User: The target is an FAD-binding FR-type domain-containing protein from a Candidatus Pacearchaeota archaeon.

Target sequence: MIKKKLHKFKSKILKTDYINKTTKHITISTPDDFDFYPGQFISIIITINGEELRRPYSIASSPRPNQLDLCIKILPNGKSTPTIAKLNEGDEIDVMGPMGTFIIKDQSLTKPITFISTGTGVAPFRSIITNLLEHNFEKPIILLTGYRYNDDILYEQAFKELTEKYPHFSYQRILSREGDRTGYVQILIDDNLNLESDYYICGLKDMVNSVKDHLAEKGIPKENIFFEKYD

Starting minibinder: MTAKELLDKFIKETDYTPENVKELGEIFKTHSSDENDREARAFLKLFVLALNSNGKKVDPDDEEVKELLYEVLKEADKLQ

Modelled complex:
Amino acid sequence: MIKKKLHKFKSKILKTDYINKTTKHITISTPDDFDFYPGQFISIIITINGEELRRPYSIASSPRPNQLDLCIKILPNGKSTPTIAKLNEGDEIDVMGPMGTFIIKDQSLTKPITFISTGTGVAPFRSIITNLLEHNFEKPIILLTGYRYNDDILYEQAFKELTEKYPHFSYQRILSREGDRTGYVQILIDDNLNLESDYYICGLKDMVNSVKDHLAEKGIPKENIFFEKYD
Amino acid sequence: MTAKELLDKFIKETDYTPENVKELGEIFKTHSSDENDREARAFLKLFVLALNSNGKKVDPDDEEVKELLYEVLKEADKLQ
């Protein structure tokens, strides 16, 4: 059962950086008693032109005291993300969380796990994978990521460092619009298919639906497929 | 099990306050038909987990489950 208090609090921006030309990595403060399960999200609450908006973002960091990371794609014509992009260190935001049920299932704790993402869908997996590895999860972990262009890649150096430290973790990515081997994440799924694995999928709705169908066609039971869709 | 008993079970199993339930309940009531609303979907799925704590599996997309959550939220609205 998921048993984490729901907090509403003012948070401070501790660090904010573009990590590629459209995506920011933002570290924010949390109360002393804030806690979450890896895979959960928070909502940023902002007022724009008199309208209160709530925007959910998966937590991109493993649990640690008094702070968490967010991975936020900035849409120039978006309703809220241009305002979020303008925040600086020391600025305050209202936050609600943790929320969400997209966490590691008990059945997965004794099985190989395959994580499949596109875009900022990698955010919950950075949280989950870091936490699993640091808490001595022993089964194979595979992260398969898809992006359009090299400039869209998120957190690649961090994942490469994890593969160097933990031999049972592997990371692969594929680009659909450039590079020597182009395609969608399904190509990587076929290269790494494990019928004993549980599968966790996160990203845009069309990718998630396509990957679910692909895994089913390859013989993965739906009881072994978990997903979170971004809008 | 009554809507009141389900409300009490939900609060006990999640550590949500009655005020948390009312606030998320309003989000759910407003956005339950939007499959892309992550907060409303998460609240519904959390309710389903509380229902399933005795091993029975229910589908969060079942309209009867959503109607049951509406009845539970009516009970939450009575709390001060």

Reply: All structures and binding outcomes here are computed predictions, not measurements.

User: What verdict would you give N to D at binder position 36?

Reply: Unfavourable; predicted binding drops sharply. In a binder loop, N36 hydrogen-bonds to the target's D231 and rests against it. The variant has no reliable bound model, but aspartate would lose the amide donor and bring like charges together, which may explain the drop.

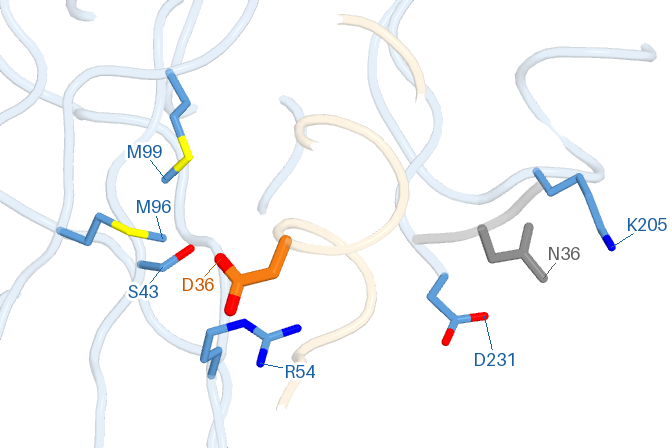
N to D at position 36 near target D231, with the old side chain gray, the new one orange and target residues blue. The close-ups each come from a single predicted structure, whose polar contacts are dashed; the description keeps to bonds found in a majority of the models.

User: In which direction does E to N at position 35 push binding?

Reply: Steeply downward, as modelled. The binder's loop residue E35 forms a salt bridge with target K205. Shorter, neutral asparagine cannot keep that charge pairing, which may be why the binder no longer docks convincingly.

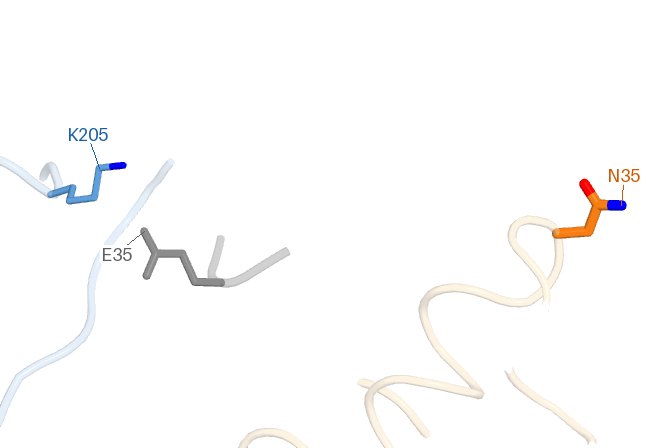
E to N at position 35, beside target K205.

User: Is binding impaired by T to S at position 14?

Reply: Yes, heavily, in the prediction. T14, in the binder's first helix, only grazes target residues M1 to K4. Serine removes just a methyl group, yet the binder's placement becomes uncertain. These faint contacts don't explain it.

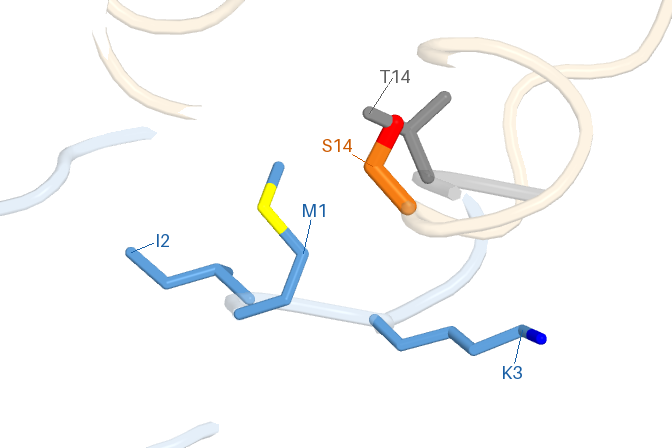
T to S at position 14, with target M1, I2 and K3.

User: Would E to R at position 39, with L to F at position 49, bind any differently from the running best?

Reply: Yes, far more weakly, by prediction. In the binder's third helix, E39 forms a salt bridge with target R54, hydrogen-bonds to S43 and lies against F41 and M99, while binder L49 meets target M1, I2 and T101. No dependable complex emerges. Arginine could repel R54 and phenylalanine could crowd its site, but their effects can't be separated.

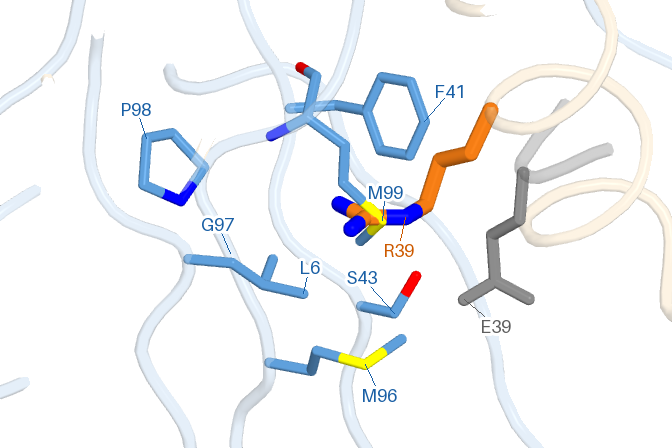
E to R at position 39, among target F41, S43 and M99.

User: How would you judge R to K at position 38?

Reply: Unfavourable; computed binding falls a long way. From the third helix, R38 lies against target F41, P56 and Y230, hydrogen-bonds to S58 and pairs with E228. Lysine keeps the charge but yields no trustworthy placement, suggesting that the site needs arginine's flat, hydrogen-bonding guanidinium group.

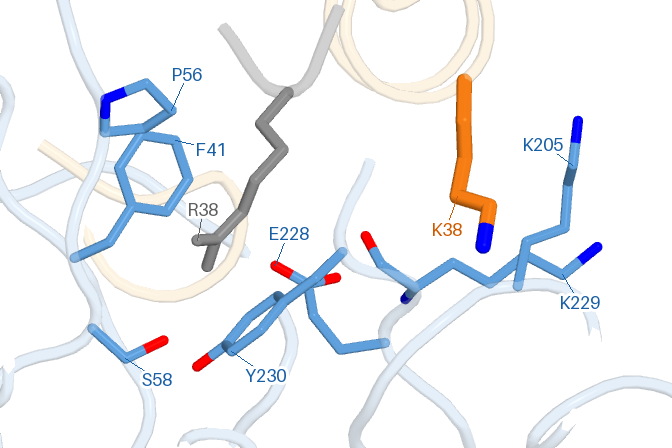
R to K at position 38, with target F41, P56, S58, E228 and Y230.

User: Which way does binding move with E to Y at position 13 and I to E at position 27?

Reply: Far downward, the prediction says. E13 in the first helix skims target M1, I2 and K3, and I27 in the second leans on target R54. The variant's binding mode is unclear. Either the bulky ring or the swap of a hydrophobic side chain for a charged one could be responsible.

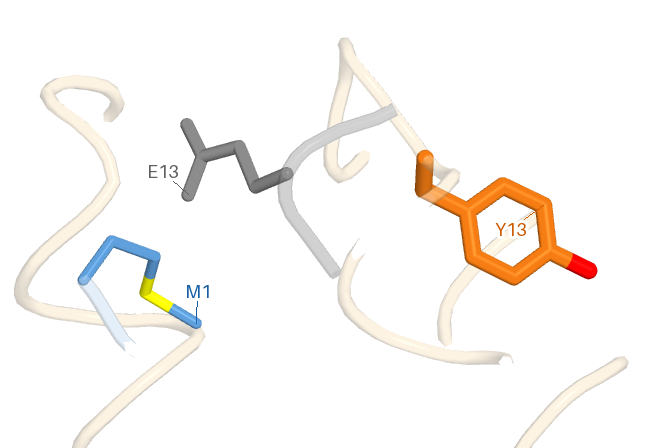
E to Y at position 13, near target M1.

User: Does binding suffer from T to Q at position 14 plus L to M at position 24?

Reply: Yes, it's predicted to suffer badly. Q14 loses threonine's faint hold on the target. In the second helix, M24 keeps leucine's contact with target L6 and adds M96 and M99. Elsewhere, binder D15 loses its salt bridge to target K3, and binder L49 leaves target T101. The binder may shift, though neither change can be blamed alone.

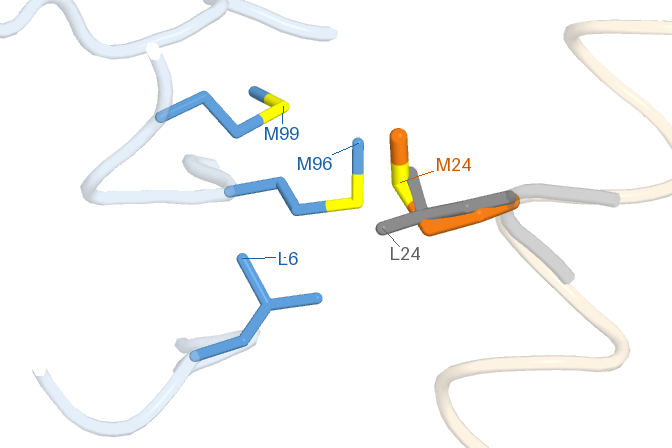
L to M at position 24, with target L6, M96 and M99.

User: Would E to D at position 13 and E to V at position 39 make any difference?

Reply: Yes, expected binding is much weaker, with no credible docking. Binder E13 is peripheral, whereas valine cannot reproduce E39's bonds to target R54 and S43. That makes position 39 the likelier cause, although this round doesn't isolate it.

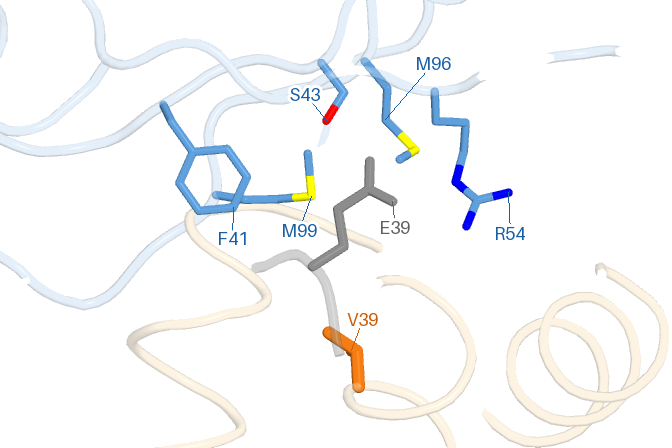
E to V at position 39, facing target F41, S43 and R54.

User: What's your verdict on L to W at position 24?

Reply: Unfavourable; modelled binding goes far down. Like methionine, tryptophan extends beyond target L6 to M96 and M99. Meanwhile binder D15 loses its salt bridge to target K3, and binder E39 and L49 part from target M99 and I2, respectively. A longer side chain here may gain local contact by unsettling the wider fit.

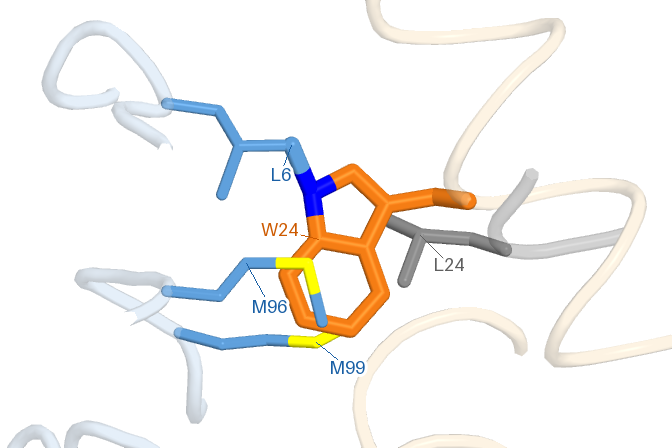
L to W at position 24, with target L6, M96 and M99.

User: In which direction does K to I at position 56 push binding?

Reply: Upward, in the prediction, so this variant replaces the start as the running best. Neither lysine nor isoleucine at this binder loop position keeps in contact with the target, so the interface offers no direct explanation.

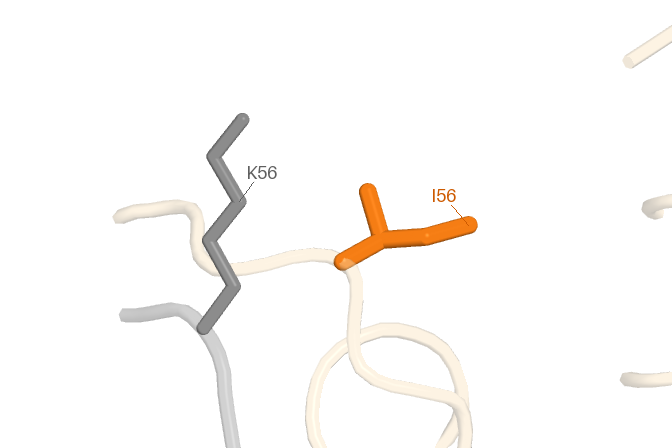
K to I at position 56, with no target residue close enough to draw.

User: Is binding impaired by I to L at position 27?

Reply: No, it's predicted to be preserved. In the running best, I27 only brushes target R54 and M96, while leucine settles against R54. These similar hydrophobic side chains seem interchangeable here, and I27 stays.

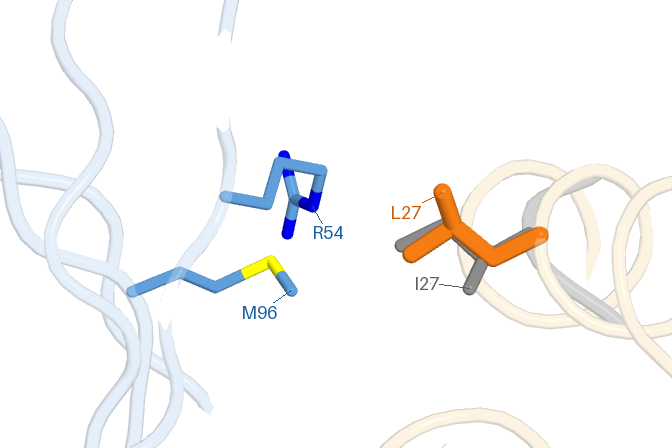
I to L at position 27, beside target R54 and M96.

User: Would E to V at position 39 with L to V at position 46 bind any differently?

Reply: Yes, much more weakly, as computed, and the bound arrangement is uncertain. Valine again removes the carboxylate that engages target R54 and S43. Shortening L46 in the third helix may also cost its contact with target M1, but its share is unknown.

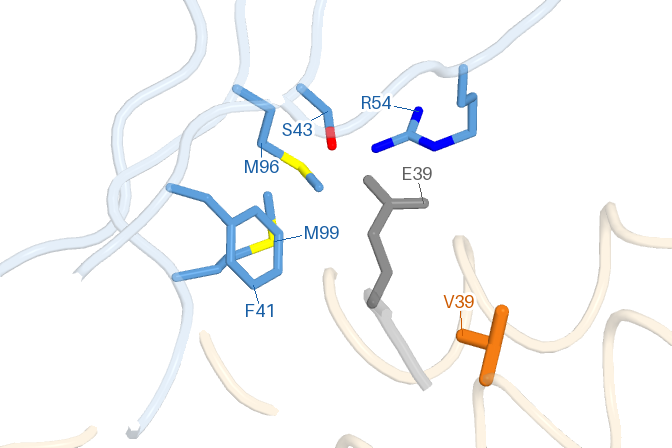
E to V at position 39, with target S43, R54 and M99.

User: What verdict goes to E to D at position 13 together with R to Q at position 41?

Reply: Favourable; predicted binding goes up, and both join the running best. D13 skims target M1, I2 and K3 just as glutamate does, and position 41 in the third helix has no lasting target contact either way. Binder A50 now meets target M1, perhaps through a small adjustment in fit. Neither change earns the credit alone.

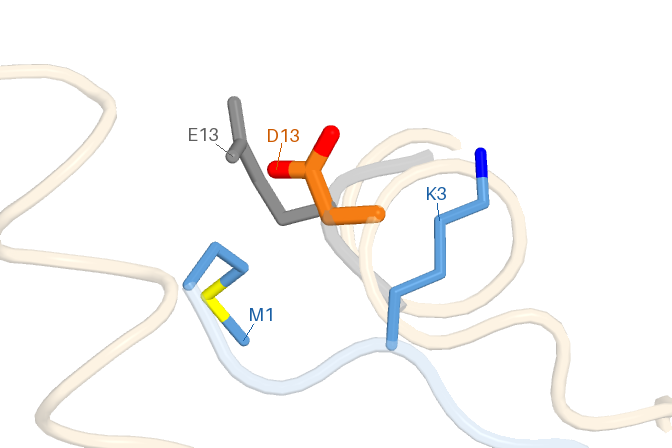
E to D at position 13, near target M1 and K3.

User: Where does L to I at position 49 push binding?

Reply: Nowhere; modelled binding stays about level. Isoleucine keeps target M1 and T101 but loses I2, and binder K45 slips off T101. The remaining hydrophobic contact seems sufficient, but the running best keeps L49.

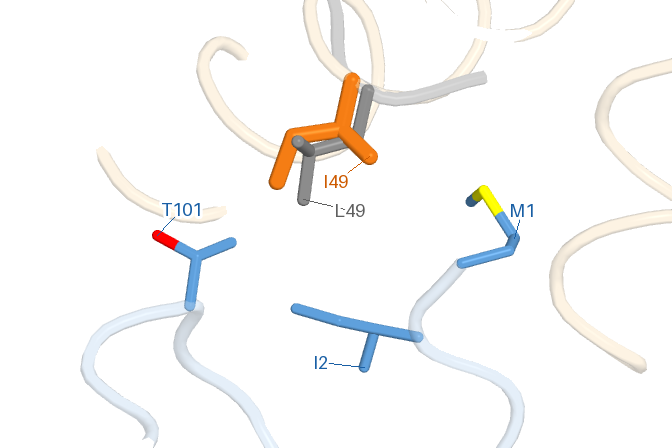
L to I at position 49, with target M1, I2 and T101.

User: Is binding hurt by D to G at position 15 and D to N at position 37?

Reply: No, it's expected to hold. Both sit in binder loops. D15 rests on target K3, which glycine hardly reaches, and neither D37 nor N37 steadily engages the target. Binder L24 and I27 gain contact with target M96 and R54, respectively, possibly compensating. Neither change is kept.

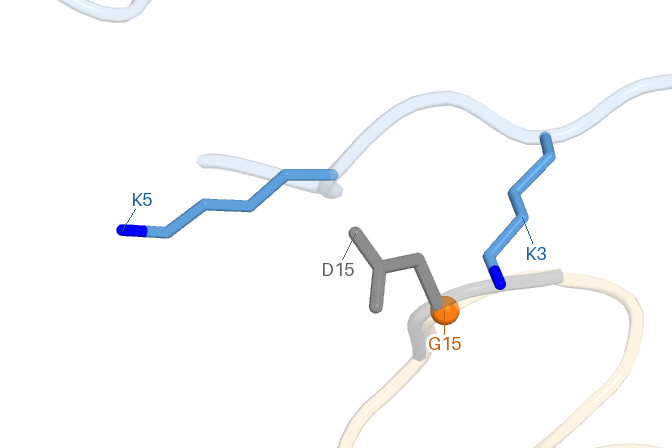
D to G at position 15, near target K3 and K5.

User: Which design is best overall?

Reply: The one carrying K to I at position 56, E to D at position 13 and R to Q at position 41. It is predicted to bind far better than the start, with a confidently modelled interface.

Final sequence: MTAKELLDKFIKDTDYTPENVKELGEIFKTHSSDENDREAQAFLKLFVLALNSNGIKVDPDDEEVKELLYEVLKEADKLQ

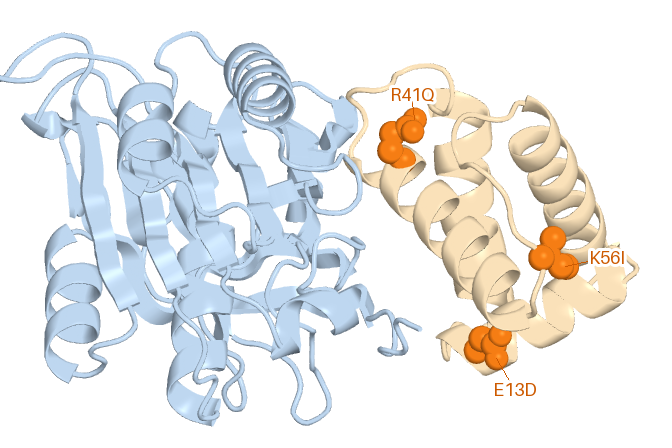
The final complex, with the target pale blue, the binder pale orange and side chains that differ from the start as orange spheres.

User: What does this target want from a binder?

Reply: The predictions favour a charged pair on the binder's third helix: arginine at 38 for target E228 and S58, and glutamate at 39 for target R54 and S43, both lying against target F41 along with binder A42. Hydrophobic L46, L49 and A50 cover target M1, with isoleucine tolerated at 49. Binder Y16, N20 and L24 gather around target L6, and binder E23 pairs with target K8.

They also favour keeping the binder's neutral amide at 36 beside target D231, glutamate at 35, threonine at 14 and isoleucine or leucine at 27. They disfavour lysine at 38, tryptophan at 24 and, judging from combined changes, losing the acid at 39. The predicted gains come from changes at the edge of the interface or away from it, with the central contacts left intact.